The target is a thioredoxin domain-containing protein from Bacteriovoracales, and the sequence used may be one domain of it. The binder is a nanobody, a single antibody domain that usually grips its target through three loops, CDR1, CDR2 and CDR3. The structures here are predicted, and the outcomes are computed from them; neither comes from a binding measurement.

Target sequence: MKKILIPLLFSLNIFAISPGDRAPNFTLTNQESQSISLEDFRGNYVILEWYNFGCPYVRKHYDSKNMQETQLEALSKENVTWLSITSSAKSKQGFIKSPKHAKERLKYERSNAQHLLNDSSGKVGKLYDARTTPQIVIINPAGTIEYIGAIDSIASADMQDIKKATNYVKSSLSSLYSGKKVKPSKTRPYGCSVKY

Starting nanobody: QVQLQESGGGLVQAGGSLRLSCAASGNTFGRIMAGWYRQAPGKERELVAGIVGTERTSYADSVKGRFTISRDNAKNTVYLQMNSLKPEDTAVYYCAVKSVSKGGKLAPKMYWGQGTQVTVSS

The two are predicted to dock like this:
């Protein structure tokens, strides 16, 4: 028993997703009924965004167009892909019931995400310890996590705070493309709890 | 493959205007985004203006209110209208298109034009 506890403590630390860790692979269905695997995007930065269309904090960023502008600026980099993930369970706020429903949501948002991925089981959300919508993960071309946390530095539902905040997606990508370390590489996410 | 042909660069006095054009040919299926980028000597290439669809645009802060990106999908052409030009706008301007193949499953690729010089004299 005592000898096993040391490996268990190591295993617990390994399951805490942190910057510098290998991003866990996953395969999810997109809005076109296609299976999309994270490993398909090696060679690109991959930005994961946890999405719930009914969440006031998600509405803050989409209704203001801040999310779409952030996505466009990220996509303007040569090798960046944006993946939105919905982890709302059936019958919960933000549940996406079908690929057609996902396609309708992308159109409604005028989203610039390449895929809206369905994680209604919550397995991928839990694998990434996704706690809020929105929550951001930035993964480098080798599959290593560079950033985990909030979209920006002001934890509010107020659109007026967007212009006062540091946008962590933009600042992280700016640092990475300049050959610099991401600072901060981890922040406390804010938003609605993921509806597992 | 995507091939991009830029035109409209040149020498202009400060306060003047230029209109850049970028005609795309080849396999432009699954186009995600088009944009104009610029690079001055000794500086990193920067996004000047980007467009998704016909109306979703973004601009660098240094050009907001002076530059306008637009797109004519029938001509497969992207434009950059540059007004109130300043000497600091002097750079090589590049058109780029970010595209995917066959239903968008593959990681997107960026395709670049050869660049066109814009020189703004004081």
């Amino acid at each position: 028993m005592k000898k096993i506890l040391i490996p268990l403590l190591f295993s617990l630390n390994i399951f805490a997703i942190s910057p510098g860790d290998r991003a866990p692979n996953f395969t999810l269905t997109n809005q076109e009924s296609q299976s999309i695997s994270l490993e398909d995007f090696r060679g690109n930065y991959v930005i994961l965004e946890w999405y719930n269309f009914g969440c006031p904090y998600v509405r803050k960023h989409y209704d203001s167009k801040n999310m779409q502008e952030t996505q466009l600026e990220a996509l303007s980099k040569e090798n960046v892909t944006w993946l939105s993930i919905t982890s709302s369970a059936k019958s919960k706020q933000g549940f996406i019931k079908s690929p057609k429903h996902a396609k309708e949501r992308l159109k409604y948002e005028r989203s610039n995400a390449q895929h809206l991925l369905n994680d209604s089981s919550g397995k991928v959300g839990k694998l990434y310890d996704a706690r809020t919508t929105p929550q951001i993960v930035i993964i480098n071309p080798a599959g290593t996590i560079e950033y985990i946390g909030a979209i920006d530095s002001i934890a509010s539902a107020d659109m007026q705070d967007i212009k006062k905040a540091t946008n962590y997606v933009k600042s992280s990508l700016s640092s990475l493309y300049s050959g610099k370390k991401v600072k901060p590489s981890k922040t406390r996410p804010y938003g609605c709890s993921v509806k597992y | 493959q995507v091939q991009l042909q830029e035109s409209g660069g040149g020498l202009v006095q400060a306060g003047g205007s230029l209109r850049l054009s970028c005609a795309a040919s080849g396999n432009t299926f699954g186009r995600i985004m088009a944009g104009w980028y610029r690079q001055a000597p000794g500086k990193e290439r920067e996004l000047v203006a980007g467009i998704v669809g016909t109306e979703r645009t973004s601009y660098a802060d240094s050009v907001k209110g002076r530059f306008t990106i637009s797109r004519d999908n029938a001509k497969n052409t992207v434009y950059l209208q540059m007004n109130s030009l300043k000497p600091e706008d002097t750079a090589v301007y590049y058109c780029a298109v970010k595209s995917v193949s066959k239903g968008g499953k593959l990681a997107p690729k960026m395709y670049w034009g050869q660049g066109t010089q814009v020189t703004v004299s004081s």

Residues are numbered sequentially along each chain. In the starting model, the binder sits across a target helix containing L72, L75 and S76, and reaches the strands and loops beside it. From CDR1, M33 packs on all three of those helix residues. From CDR2, V52 and S58 touch the target's L72, E55 forms a salt bridge with R110, and R56 hydrogen-bonds around R110 to N112. CDR3 covers the most ground: K98 hydrogen-bonds to the backbone of L75, K77 and V80, K105 reaches S35 and I36, A107 packs on F41, and M110 packs on E78. Each candidate below is compared with the incumbent, the best design so far.

### Candidate 1: G103→K

The substitution is G103→K, in CDR3, and it is predicted to be beneficial. The binder's G103 only grazes the target's Q34, and K103 makes no steady contact of its own. The differences lie nearby: I32 now packs on Q114, and L106 on I36 and D40, while K105 loses its hold on S35 and I36. These mixed changes do not clearly explain the gain. The candidate becomes the incumbent.

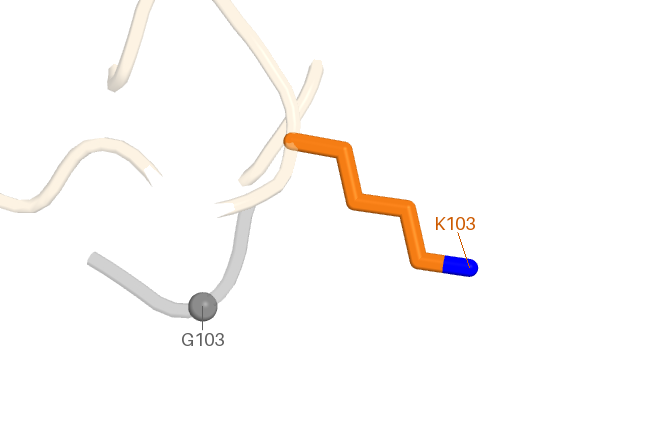
Close-up of G103→K, with the old binder laid onto the new pose, the old side chain gray and the new one orange; no target residue is close enough to be drawn in blue. Each close-up shows one of several predicted models, with close polar atoms joined by dashes; some don't hold up in repeat predictions, and the text doesn't count them.

### Candidate 2: I32→R

This candidate carries I32→R, in CDR1. It is predicted to be strongly deleterious, and the incumbent stays. I32 packs on the target's Q114; with R32 the model no longer settles on a trustworthy placement, so no new contacts can be read. A likely reason is that a long, charged side chain is a poor replacement for a compact, greasy one here.

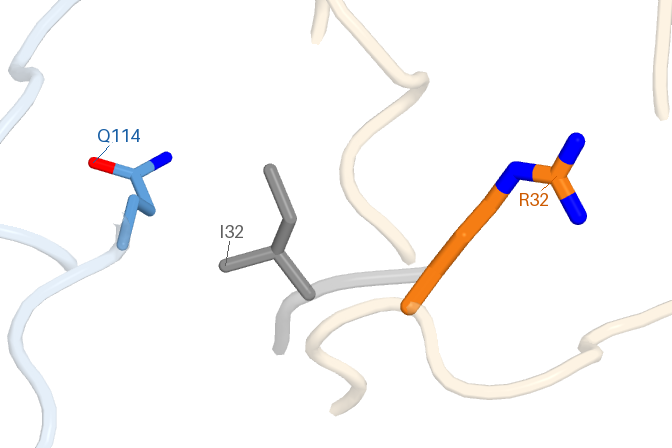
Close-up of I32→R, with the target's Q114 drawn.

### Candidate 3: K98→L

Here CDR3 changes by K98→L, which is predicted to be strongly deleterious. The incumbent is kept. The side chain of K98 hydrogen-bonds to the target backbone at L75, K77 and V80. L98 still packs on L75, but all three hydrogen bonds are gone, and M33's added packing on L72 does not make up for them. Leucine has no polar group with which to replace those bonds, which probably accounts for the loss.

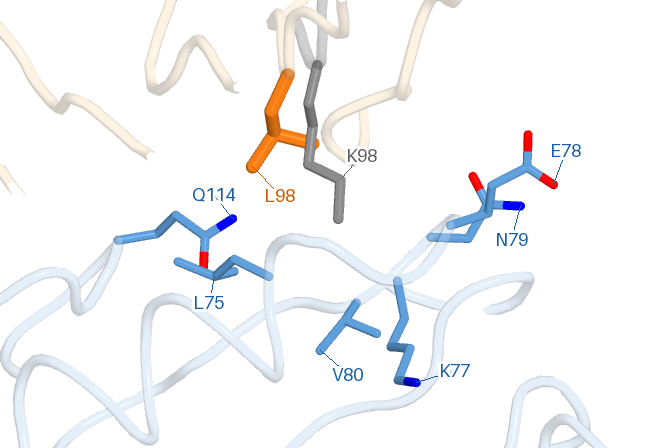
Close-up of K98→L, with the target's L75, K77, E78, N79, V80 and Q114 drawn.

### Candidate 4: P108→L

P108→L, also in CDR3, is predicted to be neutral, so the incumbent does not change. The binder's backbone at 108 hydrogen-bonds to the target's N44 with either residue. L108 adds packing on Q114, just as I32 loses its own packing there; M33 and K98 also pick up contacts on L72 and L75. The gains and losses may simply offset one another.

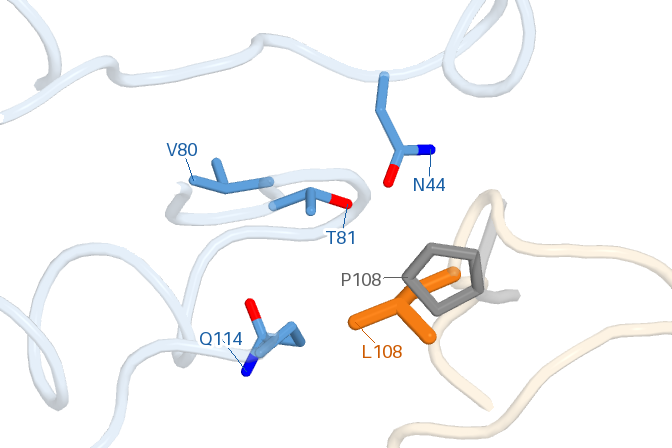
Close-up of P108→L, with the target's N44, V80, T81 and Q114 drawn.

### Candidate 5: M110→G

The substitution M110→G falls near the end of CDR3 and is predicted to be strongly deleterious. The incumbent remains in place. M110 packs on the target's E78, whereas the G110 model gives no reliable position for the binder. Glycine has no side chain beyond a hydrogen, so the likely cost is the loss of all the packing M110 supplies.

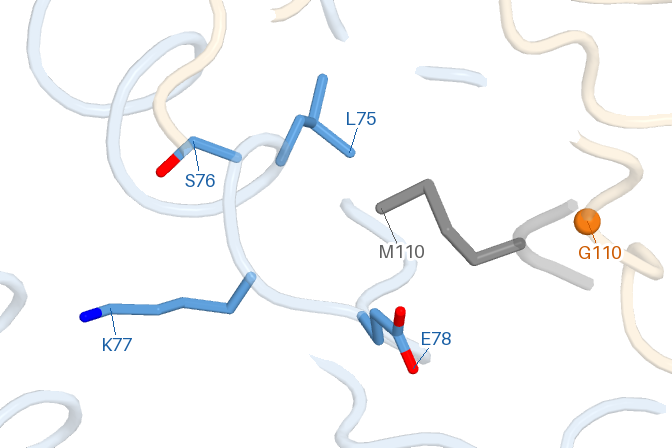
Close-up of M110→G, with the target's L75, S76, K77 and E78 drawn.

### Candidate 6: V52→I

With V52→I, CDR2 gains a slightly larger side chain. The change is predicted to be deleterious, and the incumbent holds. V52 and I52 pack on the same target residues, L72 and N112. The only listed loss is at a distance, where the binder's L106 no longer packs on D40. That is thin evidence, and the contacts do not really explain the result.

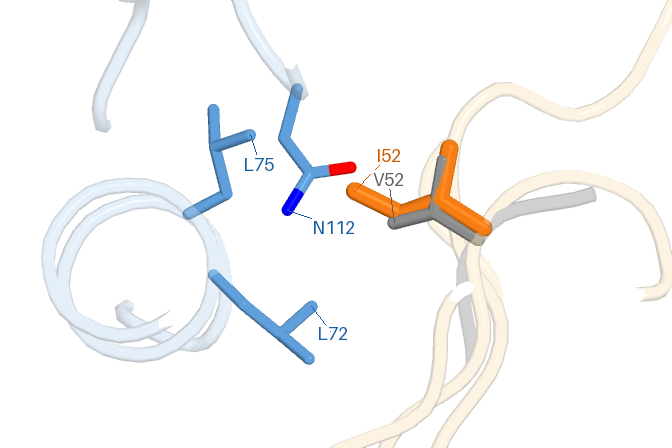
Close-up of V52→I, with the target's L72, L75 and N112 drawn.

### Candidate 7: E55→D + K98→R

Two substitutions are made together, E55→D in CDR2 and K98→R in CDR3. The pair is predicted to be strongly deleterious, leaving the incumbent as it was. In the incumbent, E55 forms a salt bridge with the target's R110 and K98 hydrogen-bonds to the backbone of L75, K77 and V80. The new model gives no dependable pose. Both changes preserve charge, so charge alone seems not to be enough, but the pair cannot show which one does the harm.

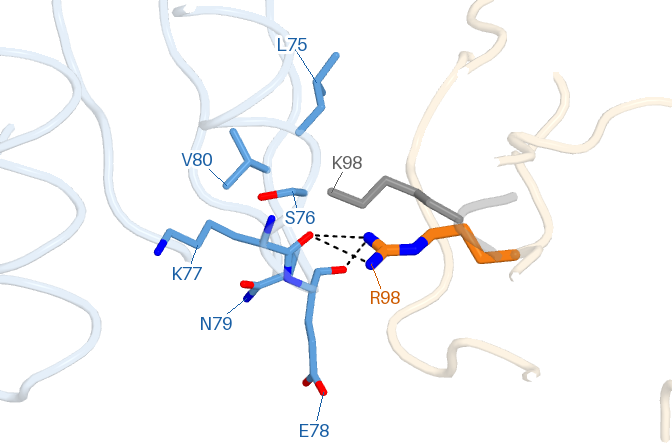
Close-up of K98→R, with the target's L75, S76, K77, E78, N79 and V80 drawn.

### Candidate 8: E55→R

E55→R reverses the charge at this CDR2 position, and is predicted to be deleterious. The incumbent carries on. E55 forms a salt bridge with the target's R110; R55 makes no steady contact. Two positive side chains repel each other, which plausibly explains both the lost bridge and the poorer outcome.

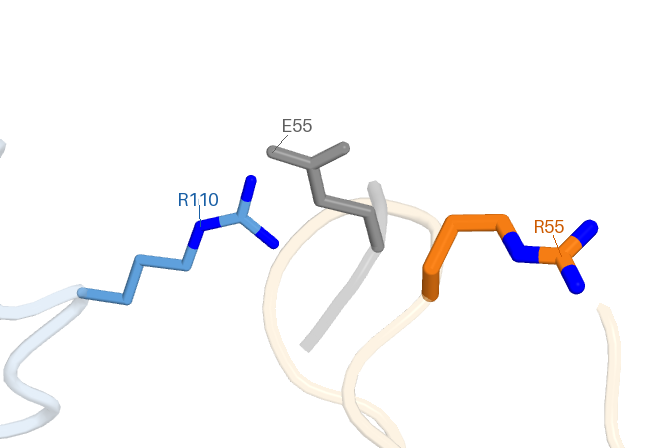
Close-up of E55→R, with the target's R110 drawn.

### Candidate 9: I32→W + L106→F

This candidate combines I32→W in CDR1 with L106→F in CDR3. Together they are predicted to be deleterious, and the incumbent stays. W32 loses I32's packing on the target's Q114. F106 keeps D40 but gives up I36 and F41, though its backbone now hydrogen-bonds to Q114. The whole binder shifts, and K103 and K105 gain hydrogen bonds to Q34 and S35. Two larger aromatic side chains may be hard to fit in the original pose, but their effects cannot be separated.

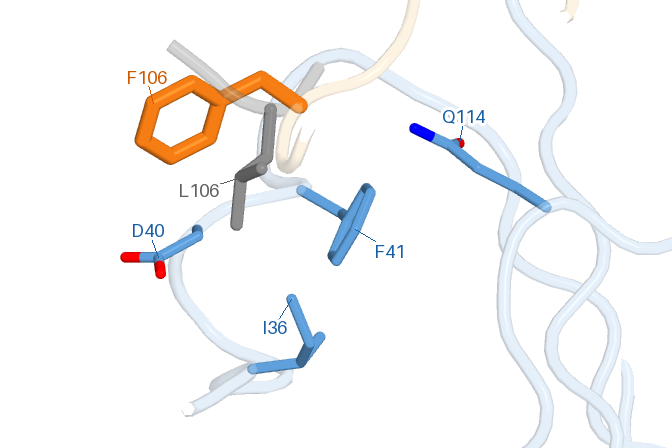
Close-up of L106→F, with the target's I36, D40, F41 and Q114 drawn.

### Candidate 10: M110→F

In CDR3, M110→F is predicted to be strongly deleterious, so the incumbent is retained. F110 keeps the packing on the target's E78 and even adds S76. Elsewhere, I32 loses Q114 while the backbone of L106 gains a hydrogen bond to it. Contacts at 110 therefore do not account for so large a drop; perhaps the rigid aromatic ring fits less comfortably than flexible methionine.

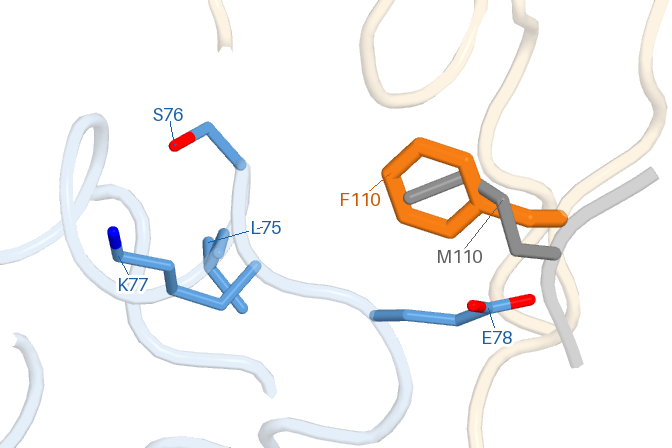
Close-up of M110→F, with the target's L75, S76, K77 and E78 drawn.

### Candidate 11: L106→E

L106→E puts a negative charge into CDR3 and is predicted to be deleterious. The incumbent is unchanged. L106 packs on the target's I36, D40 and F41. E106 loses all three, keeping only a backbone hydrogen bond to Q114, and I32 lets go of Q114 as well. A charged group is poorly suited to greasy I36 and F41, and would be expected to repel acidic D40.

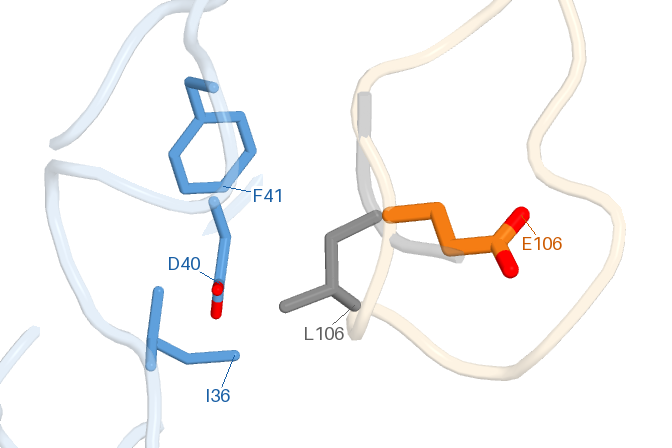
Close-up of L106→E, with the target's I36, D40 and F41 drawn.

### Candidate 12: I32→V

The CDR1 substitution I32→V removes a single carbon from the side chain. It is predicted to be deleterious, and the incumbent survives. V32 packs on the target's L75 instead of Q114. L106 loses I36 and F41, while K105 gains I36 and A107 gains N44. The shorter side chain may no longer reach Q114, though the rearrangement around it could matter as much.

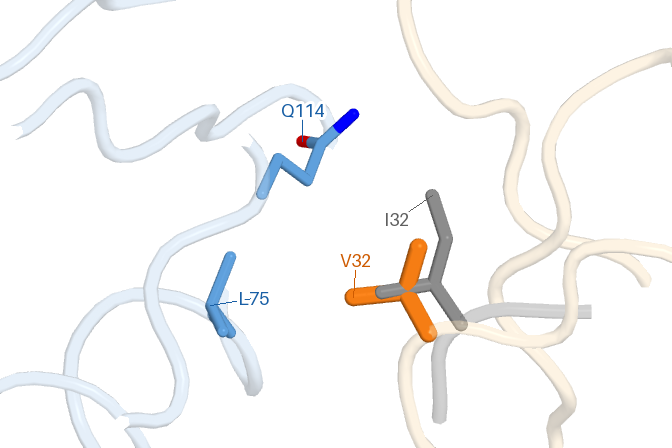
Close-up of I32→V, with the target's L75 and Q114 drawn.

### Candidate 13: S58→L

S58→L, in CDR2, is predicted to be beneficial. S58 packs on the target's L72; L58 does so too, and extends to E73. M33 also gains L72, although V52 loses its packing on L72 and N112. The larger, greasier side chain probably covers this part of the helix better. This candidate is the new incumbent.

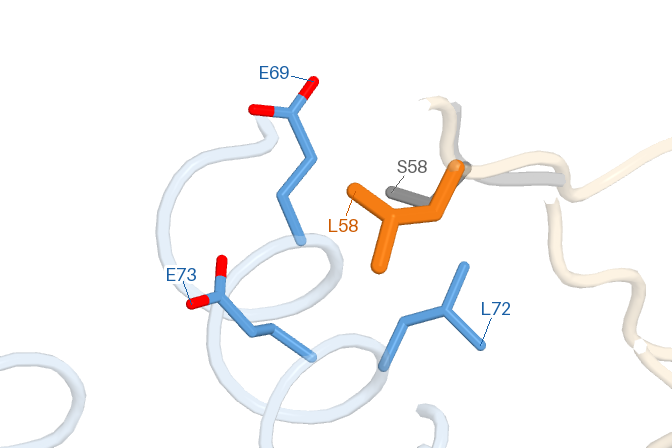
Close-up of S58→L, with the target's E69, L72 and E73 drawn.

### Candidate 14: L58→I

At the same position, L58→I is predicted to be strongly deleterious, and the incumbent keeps its leucine. I58 still packs on the target's L72 but loses E73. M33 loses L72 and L75, and R56 loses a hydrogen bond to the backbone of S111; V52 regains L72. Isoleucine is as greasy as leucine, so its different, branched shape is the likelier problem.

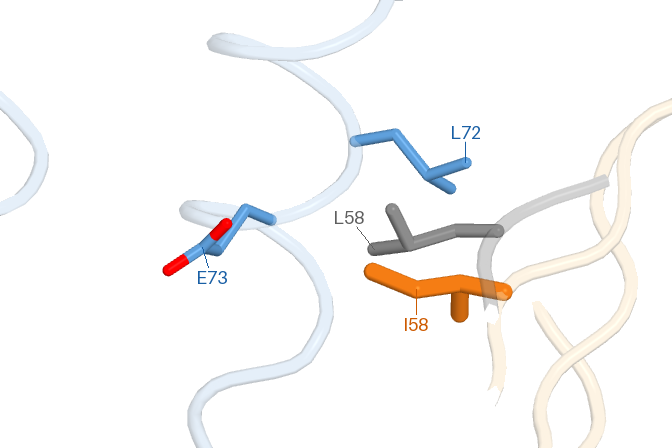
Close-up of L58→I, with the target's L72 and E73 drawn.

### Candidate 15: M110→A

M110→A shortens the CDR3 side chain, and is predicted to be strongly deleterious. The incumbent stands. A110 hardly reaches the target's E78. K98 loses its hydrogen bond to V80, and L106 its packing on D40 and F41, outweighing new contacts from Y37 to S76 and R56 to R110. Alanine is probably too small to fill methionine's place.

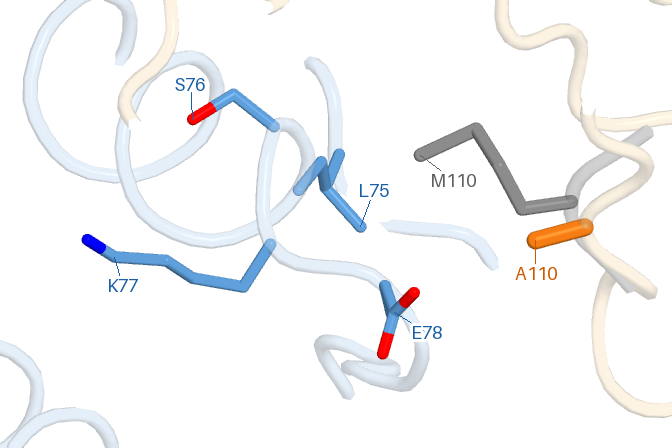
Close-up of M110→A, with the target's L75, S76, K77 and E78 drawn.

### Candidate 16: M33→Y + V52→S

Two substitutions arrive together, M33→Y in CDR1 and V52→S in CDR2, and the pair is predicted to be beneficial. Y33 packs on the same target residues as M33: L72, L75 and S76. S52 hydrogen-bonds to N112, which V52 only brushed. T54 now packs on R110 and hydrogen-bonds to N112, and R56 packs on K65. In exchange, E55 loses its salt bridge with R110, and R56 its hydrogen bonds to S111 and N112. Small, polar serine suits polar N112, but the gain cannot be assigned to either substitution. The pair enters the incumbent.

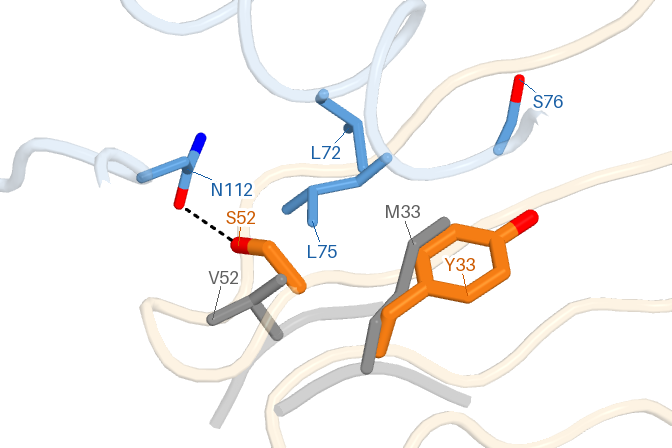
Close-up of M33→Y + V52→S, with the target's L72, L75, S76 and N112 drawn.

### Candidate 17: Y33→S

Y33→S is predicted to be strongly deleterious, and the incumbent is not replaced. Y33 packs on the target's L72, L75 and S76; with S33, the model finds no placement it can support. Serine is much smaller and lacks the aromatic ring, so it probably leaves this stretch of helix uncovered.

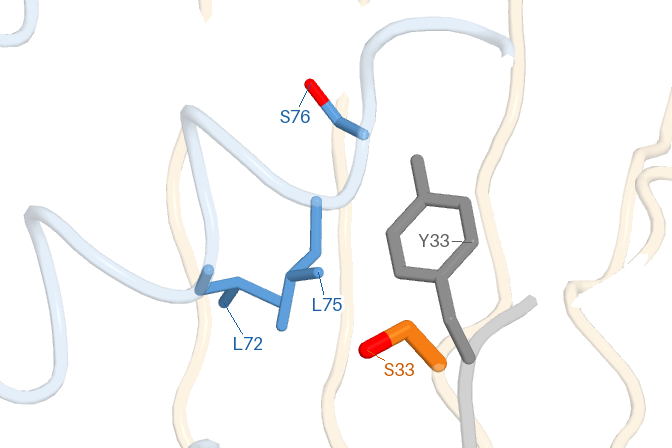
Close-up of Y33→S, with the target's L72, L75 and S76 drawn.

### The final design

The overall best is the incumbent carrying G103→K, S58→L, M33→Y and V52→S, predicted to be strongly beneficial relative to the start.

Final nanobody: QVQLQESGGGLVQAGGSLRLSCAASGNTFGRIYAGWYRQAPGKERELVAGISGTERTLYADSVKGRFTISRDNAKNTVYLQMNSLKPEDTAVYYCAVKSVSKKGKLAPKMYWGQGTQVTVSS

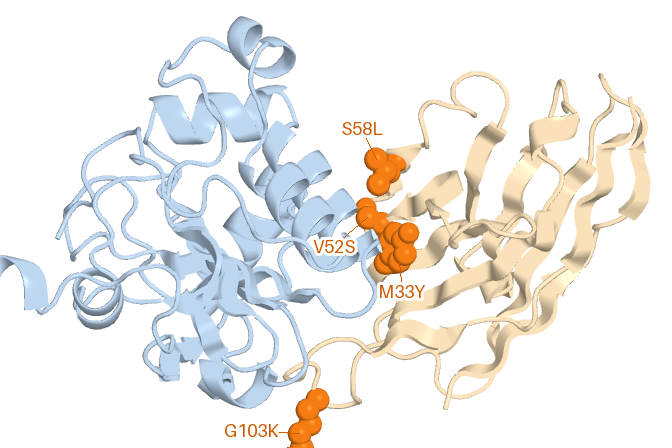
The whole final complex, with the target pale blue, the binder pale orange, and the side chains that differ from the start shown as orange spheres.

### What this target wants from a binder

The predictions favor broad, greasy cover over the target helix at L72, L75 and S76. Binder position 33 provides much of it: methionine serves, tyrosine is in the best design, and serine fails badly. Position 58 favors leucine over serine, and isoleucine is no substitute.

At the helix's end, K98 appears important for its hydrogen bonds to the target backbone. Leucine loses them; arginine was tried only alongside E55→D, so its own effect is unknown. M110, beside E78, is the least forgiving position: glycine, alanine and phenylalanine are all strongly deleterious, which favors keeping methionine.

Around Q114, I36 and F41, the predictions favor isoleucine at 32 and leucine at 106. Avoid charge at either position; even valine at 32 costs something. The aromatic replacements were tested only as a pair. Lysine at 103 helps for reasons the contacts leave unclear, and 108 tolerates proline or leucine.

Near R110 and N112, avoid a positive charge at 55. Glutamate is favored over arginine there, yet its salt bridge is absent from the final model, so its role in that design is open. At 52, isoleucine is worse than valine, while serine looks promising but was only tested together with Y33.